# Tuning an antibody interface with cbb3-type cytochrome c oxidase subunit III

The target was subunit III of the cbb3-type cytochrome c oxidase from Thermus: MKRLMPLLAFLGLLALGQSPGAKLYSANCQSCHQATGQGLPGAFPPLTHLDKVVQAKGGREYLIRVVLYGLQGPLTVGGTTYNGVMPPFRQLRDQEVADLLNHVLTTFAKSKAKPISASEVKAQRAKALSPQDVLKSRPPVK

The starting antibody Fv, numbered sequentially along each chain, was: VH: QVQLVQSGAEVKKPGASVKVSCKAFGYTFTSNLMHWVRQAPGQGLEWVGWIFPRFGFTNYAQKFQGRVTMTRDTSISTAYMELSRLRSDDTAVYYCARLRFSTINFDIWGQGTMVTVSS VL: DIQMTQSPSSVSASVGDRVTIACRASESVKKYLNWYQQRPGKAPQLLIYAASKLQSGVPSRFSGSGSGTDFTLTINSLQPEDFATYYCQQINEVPYTFGGGTKLEIK

The predicted pose of the binder on its target:
Amino acid sequence: MKRLMPLLAFLGLLALGQSPGAKLYSANCQSCHQATGQGLPGAFPPLTHLDKVVQAKGGREYLIRVVLYGLQGPLTVGGTTYNGVMPPFRQLRDQEVADLLNHVLTTFAKSKAKPISASEVKAQRAKALSPQDVLKSRPPVK
Amino acid sequence: QVQLVQSGAEVKKPGASVKVSCKAFGYTFTSNLMHWVRQAPGQGLEWVGWIFPRFGFTNYAQKFQGRVTMTRDTSISTAYMELSRLRSDDTAVYYCARLRFSTINFDIWGQGTMVTVSS
Amino acid sequence: DIQMTQSPSSVSASVGDRVTIACRASESVKKYLNWYQQRPGKAPQLLIYAASKLQSGVPSRFSGSGSGTDFTLTINSLQPEDFATYYCQQINEVPYTFGGGTKLEIK
């Protein structure tokens, strides 16, 4: 009589890796930033260095603006310079942007920063920026 | 099985344009960068730029900015490089090469397309 | 742009010899350094990636070492098919520049 592996528990374990933020990342970001947020040197920045950004003054607002409005221009991450275009995702709802950013911050950047809230995202919609102006708003980080 | 097949040799006059094609086989075309690299006769390798076929994003070496256009047709897994206002020093073999994200290298190259610009 | 300097530009050697080719980057490329072999009339072929990792199907007589700015390709016990031109390439940032090449010739 057979191994009674609880089918529900097995399915539940598989589903635990699919938070709303993880699903949003897979659908919108993974083709460029890759499965573990490692990016590609010279093409797509890694998402593993964002803890210093989110902790800096203005960093939370900057990351929200990057998702909403995109990013364009020269950027140095982890000692590598990137100079490309990230498309905007302003069609995502406030909670979806928050879920996406919190997934990125906790999973790839290993950040312990306070979670981004939907109300913080809503606040950033009042002042639409060009992708170049979003880059100019990046806080200074080492 | 995985391969890149390029269009045939071209002879052009100065001032003309050339468009080289690169058709991908045996892998998901939209999941990898396509790079273009050229080699003048008896010379080394020179990176021209890349295209990301999924979105059509491009990045060109500064030397080619304003003269090169990279495009793709995802329905036929084909990348294109067009070089305009040709000059004699554009005479080269033009290669397409796949960048493999997992290992970050050019693991598959097309056979090359000779472009001759003669005055 | 990161400049890649290879040395020597050419080397004469015999079958069975050991050859070392150097590649220097003008600034750190970490381990984002690849080595290619190009036989006359053929496209380049990947030998080494991430400075030291052998591509599948490449003979173990090839090895790579280094990080940062200074890199070395070593070929132990040269075979007739190894007489070709070798290129390093940094892939740390665009433009993904190549070294000038090292032509390995039969002595």

Every structure and binding effect described here was predicted by computation rather than measured.

## The heavy-chain loops around target F44 and P87

The first candidate combined heavy-chain W50L and F57W in CDR-H2. W50 had rested against target A43 and F44, and F57 against target P87. Predicted affinity fell, so the starting design remained the baseline. The complex could not be modelled reliably, leaving it unclear whether the smaller leucine, the bulkier tryptophan or both were responsible.

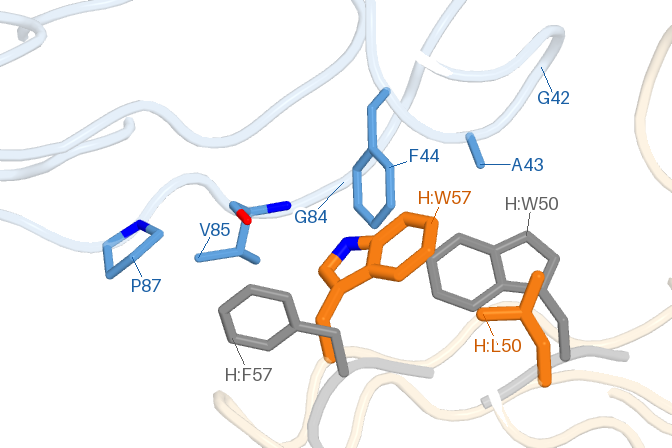
Heavy-chain W50L and F57W near target A43, F44 and P87, with old side chains gray, new ones orange and target residues blue. Only one of the repeated predictions is pictured each time, with dashes for its possible hydrogen bonds; the discussion ignores those that don't recur across predictions.

Heavy-chain F101M replaced a CDR-H3 ring that touched target Q34, L40 and F44. The candidate was a better predicted binder and became the baseline. Methionine kept L40 and F44 but gave up Q34. Elsewhere, heavy-chain F55 reached target P87, and light-chain K30 lost a hydrogen bond to the target G78 backbone. A flexible side chain may have let the neighboring loops settle differently.

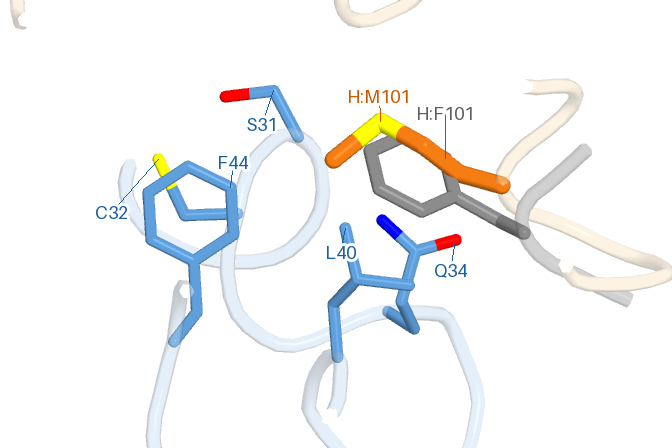
Heavy-chain F101M beside target Q34, L40 and F44.

Next came heavy-chain F57L with light-chain E93Q in CDR-L3. F57 now lay against target V85 and P87, while E93 only grazed target G42 and T80. Predicted affinity rose, and both mutations were kept. The new residues made the same contacts, and light-chain N92 gained a backbone-to-backbone hydrogen bond with target G42. Leucine may have fitted the nonpolar patch more easily, or removing a charge may have helped CDR-L3 approach.

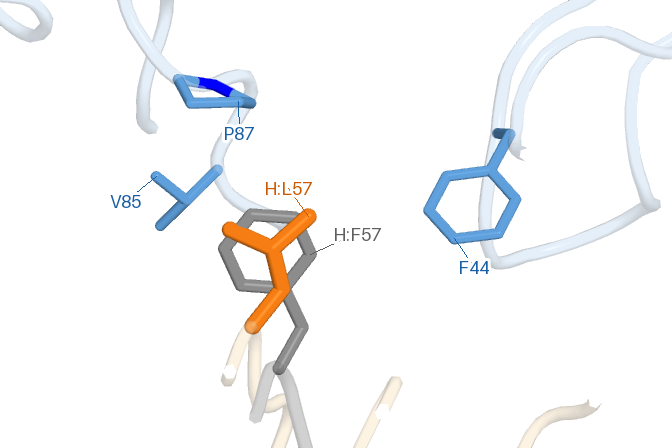
Heavy-chain F57L with target F44, V85 and P87.

Heavy-chain R54S and L57D both altered CDR-H2. R54 had leaned on target S31 and hydrogen-bonded to it and to the target A27 backbone, while L57 covered target V85 and P87. The modelled interaction got much weaker, and the pair was dropped. Serine made no lasting contact, and aspartate merely brushed V85. Lost hydrogen bonds and a charge beside a nonpolar patch were both plausible costs.

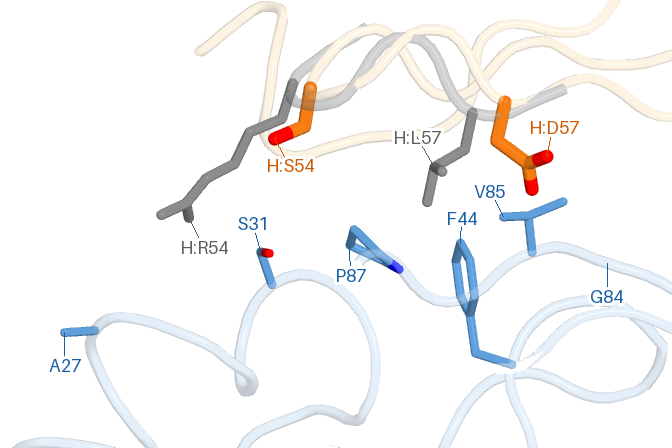
Heavy-chain R54S and L57D with target A27, S31, V85 and P87.

## The side chains facing target L40 and F44

Heavy-chain F52N in CDR-H2 was paired with heavy-chain L99F in CDR-H3. F52 had spanned target S31, C32 and F44, and L99 had met target L40. This was a far poorer predicted binder, so the baseline stood. No dependable pose emerged. Asparagine would offer much less nonpolar surface, and phenylalanine might crowd L40, but the two effects could not be separated.

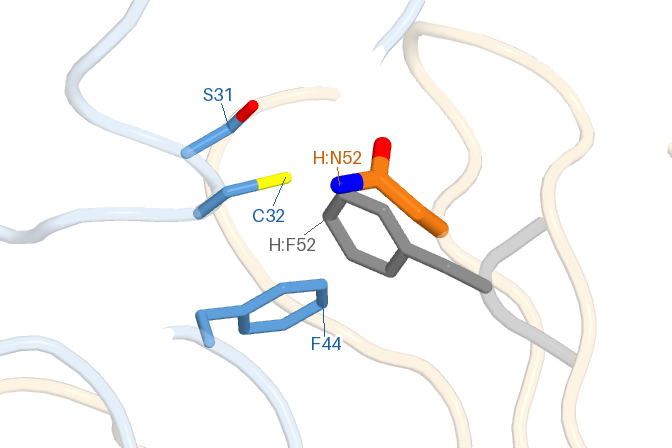
Heavy-chain F52N beside target S31, C32 and F44.

Heavy-chain L33F, tried alone, changed a CDR-H1 leucine nestled against target L40 and F44. The predicted effect was strongly negative, and leucine stayed. The antibody could not be placed on the target with confidence. Since phenylalanine is also hydrophobic, the likely trouble was fitting a larger, flat ring into the leucine's space.

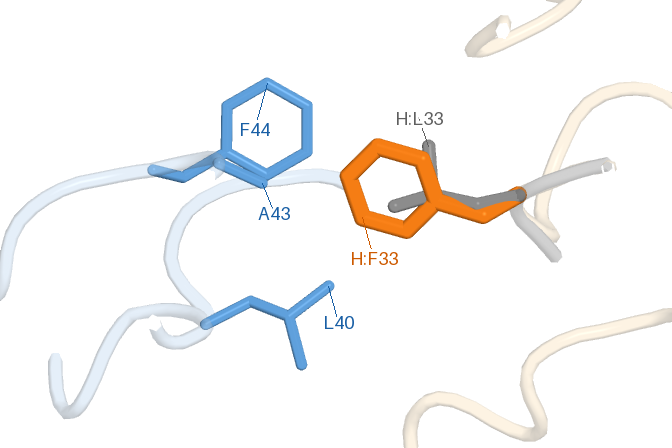
Heavy-chain L33F near target L40, A43 and F44.

Another candidate joined heavy-chain L33W to light-chain Q93H. The leucine had contacted target L40 and F44, whereas the glutamine only skimmed target G42 and T80. Predicted affinity fell sharply, and neither mutation was retained. The new contacts could not be established. Crowding by tryptophan would agree with the L33F result, although histidine may have contributed.

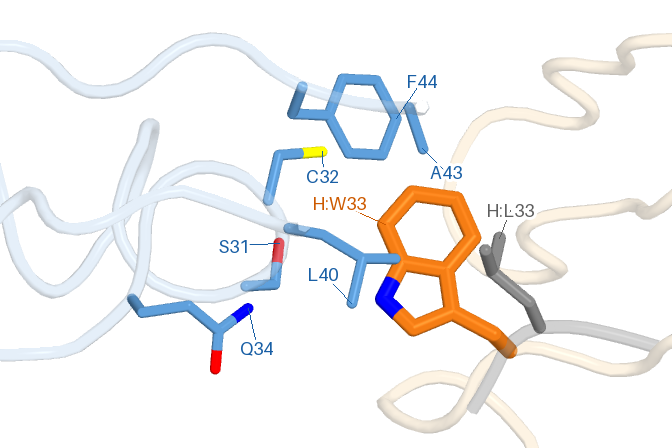
Heavy-chain L33W among target C32, Q34, L40 and F44.

Heavy-chain M101F restored the original ring where methionine touched target L40 and F44. Predicted affinity was essentially unchanged, and the baseline kept methionine. Phenylalanine held both contacts and recovered target Q34 to no evident benefit. The contacts did not explain why methionine's earlier advantage had faded; it may have depended on the surrounding sequence, which had since changed.

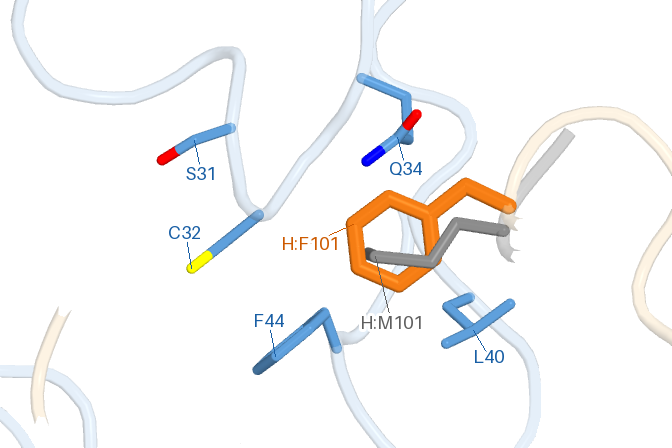
Heavy-chain M101F beside target Q34, L40 and F44.

## Both chains along the target P41–F44 loop

Heavy-chain N59D in CDR-H2 came with light-chain Y32K in CDR-L1. N59 had hydrogen-bonded to the target N83 backbone, and Y32 had lain against target P41. The modelled interaction got weaker, and both mutations were discarded. Lysine still reached P41, but aspartate had no stable contact, and the bond between light-chain N92 and target G42 disappeared. Aspartate lacks asparagine's hydrogen-bond donor, which may account for part of the loss.

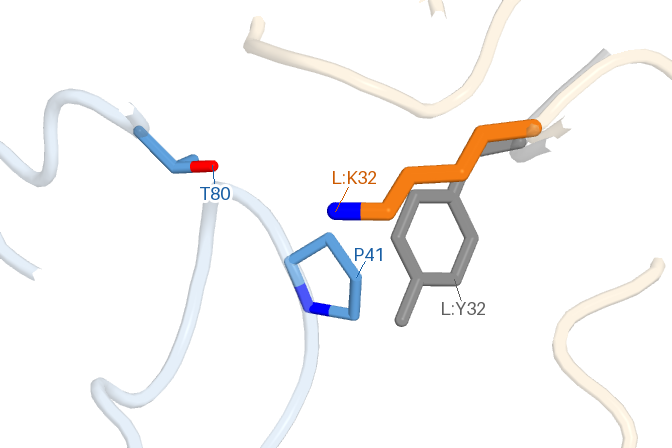
Light-chain Y32K with target P41 and T80.

Heavy-chain L33Y and light-chain Y32M then replaced the leucine on target L40 and F44 and the tyrosine on target P41. The result was a much poorer predicted binder, which was set aside. No trustworthy arrangement of the complex was found. Methionine's share was unknown, but every aromatic residue tried at heavy-chain position 33 had accompanied a large loss, suggesting limited room there.

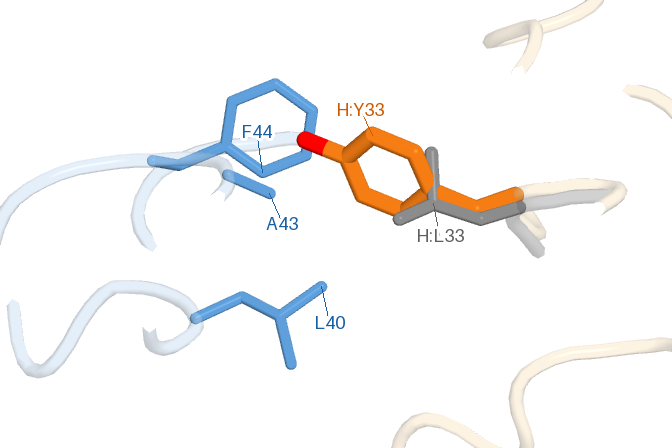
Heavy-chain L33Y, laid onto the earlier design's pose, near target L40, A43 and F44.

Heavy-chain W50R was tested with light-chain I91V in CDR-L3. W50 had covered target A43 and F44, while I91 scarcely reached target P41. The predicted effect was negative, leaving the baseline in place. Arginine retained A43 but not F44, and valine stayed at the margin of P41. A positive charge in these nonpolar surroundings was a plausible cause, though it was not tested alone.

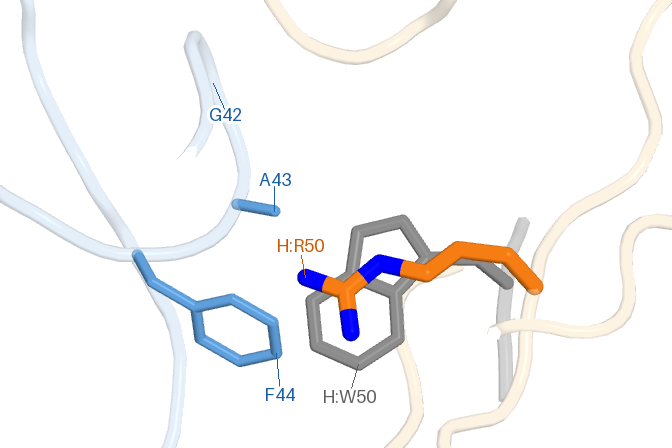
Heavy-chain W50R facing target G42, A43 and F44.

Light-chain Y32L and Y96F exchanged two tyrosines. Y32 had rested on target P41, and Y96 in CDR-L3 had hydrogen-bonded to that proline's backbone. The predicted effect was neutral, and the pair was not adopted. Leucine still touched P41, while phenylalanine, lacking the hydroxyl, lost the bond and settled against target G42. The G42 backbone gained a hydrogen bond from heavy-chain W50 and lost the one with light-chain N92, so gains and losses may have cancelled.

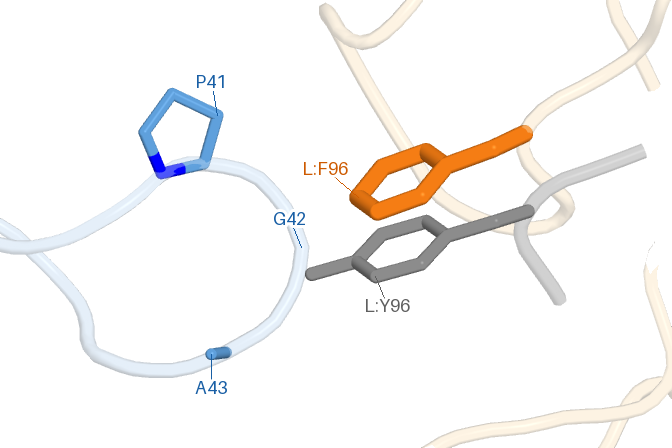
Light-chain Y96F along target P41, G42 and A43.

Heavy-chain N32D in CDR-H1 accompanied heavy-chain W50M. N32 had no persistent contact with the target, and W50 sat against target A43 and F44. The modelled interaction got stronger, making this the new baseline. Aspartate likewise found no steady partner, methionine kept only A43, and heavy-chain M101 lost its contacts with target L40 and F44.

These contacts did not explain the gain. Methionine may have suited the site by being both uncharged, unlike arginine, and unbranched, unlike leucine. Aspartate could also have acted through loop shape or longer-range electrostatics.

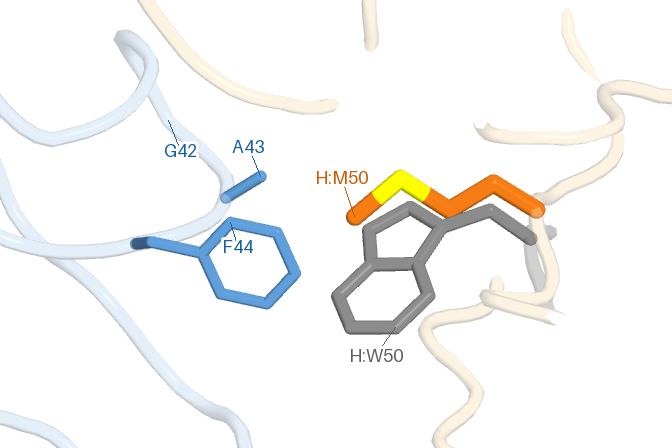
Heavy-chain W50M facing target G42, A43 and F44.

## The contacts with target V85, P87, L40 and P41

Heavy-chain L57F returned phenylalanine to the position where leucine touched target V85 and P87. Predicted affinity fell, so leucine remained. The ring kept only P87, and heavy-chain F52 lost contact with target F44. This single mutation isolated a preference for leucine, perhaps because a ring disturbed the neighboring packing. That reading also fitted the earlier candidate containing F57W.

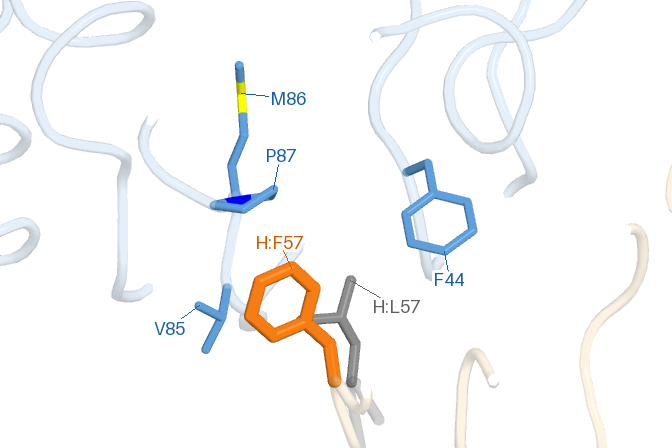
Heavy-chain L57F near target F44, V85, M86 and P87.

Heavy-chain I104V in CDR-H3 was combined with light-chain K30D in CDR-L1. I104 had bridged target L40 and P41, while K30 made only glancing contact with target G78. The modelled interaction became far weaker, and neither mutation was carried forward. Valine, shorter by a carbon, held L40 but lost P41, and aspartate had no lasting contact. Heavy-chain M101 shifted from target Q34 to L40. Either the reduced packing or the charge reversal could have driven the loss.

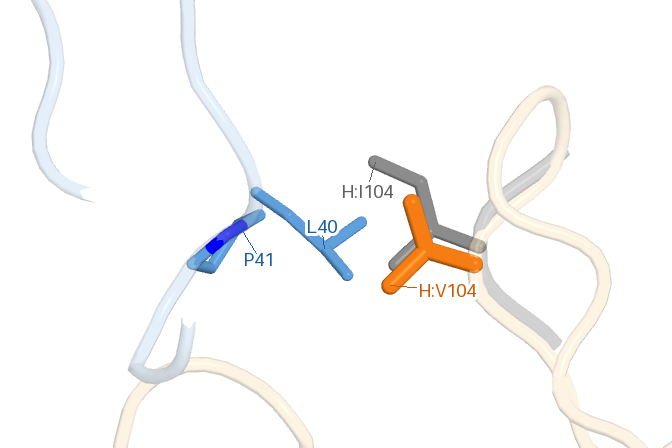
Heavy-chain I104V beside target L40 and P41.

Heavy-chain L99H changed a CDR-H3 leucine that touched target L40. The predicted effect was positive, and the mutation joined the baseline. Histidine maintained that contact, and heavy-chain M101 regained L40. Light-chain Y96 added packing against target G42 and a hydrogen bond to the target A43 backbone. The compact, polar ring may therefore have helped indirectly, by seating its neighbors more closely around the target loop.

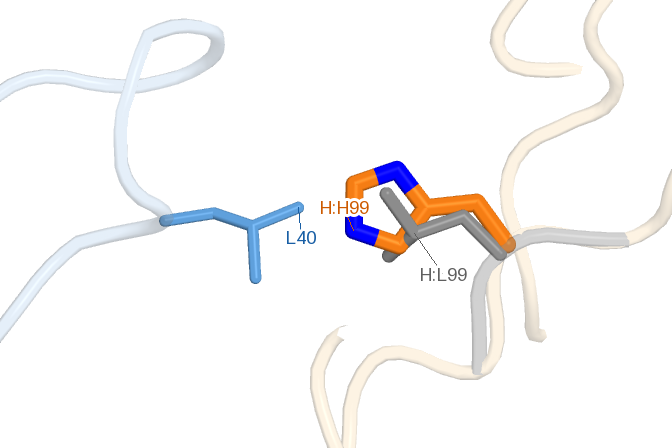
Heavy-chain L99H next to target L40.

## The whole interface

The L99H candidate was the best overall, a far better predicted binder than the start, with a confidently modelled interface. It carried heavy-chain N32D, W50M, F57L, L99H and F101M, plus light-chain E93Q.

Its sequence was: VH: QVQLVQSGAEVKKPGASVKVSCKAFGYTFTSDLMHWVRQAPGQGLEWVGMIFPRFGLTNYAQKFQGRVTMTRDTSISTAYMELSRLRSDDTAVYYCARHRMSTINFDIWGQGTMVTVSS VL: DIQMTQSPSSVSASVGDRVTIACRASESVKKYLNWYQQRPGKAPQLLIYAASKLQSGVPSRFSGSGSGTDFTLTINSLQPEDFATYYCQQINQVPYTFGGGTKLEIK

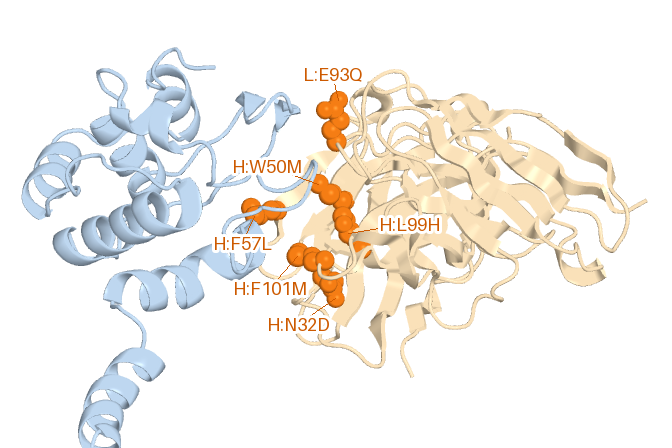
The final complex, with the target pale blue, the antibody pale orange and side chains that differ from the start as orange spheres.

The predictions favored a close, mostly nonpolar fit around the target loop from L40 to F44. Heavy-chain L33, H99, M101 and I104 surrounded target L40, heavy-chain M50 met target A43, and the heavy-chain F52 ring spanned target S31, C32 and F44. Single mutations supported leucine at heavy-chain positions 33 and 57 and histidine at 99, while 101 accepted methionine or phenylalanine. Support for heavy-chain M50, F52 and I104 came only from paired mutations.

Around that core, the favored design used light-chain Y32 to cover target P41 and the long heavy-chain R54 to reach target S31. Light-chain N92 and Y96 and heavy-chain N59 hydrogen-bonded to the target backbone, although light-chain Y32L and Y96F were tolerated together.

The predictions argued most clearly against aromatic rings at heavy-chain positions 33 and 57. With less certainty, they disfavored arginine at heavy-chain 50, aspartate at 57 or 59, shorter side chains at 52, 54 or 104, and a charge reversal at light-chain 30. Overall, they favored side chains that fitted the available space over ones that simply added bulk.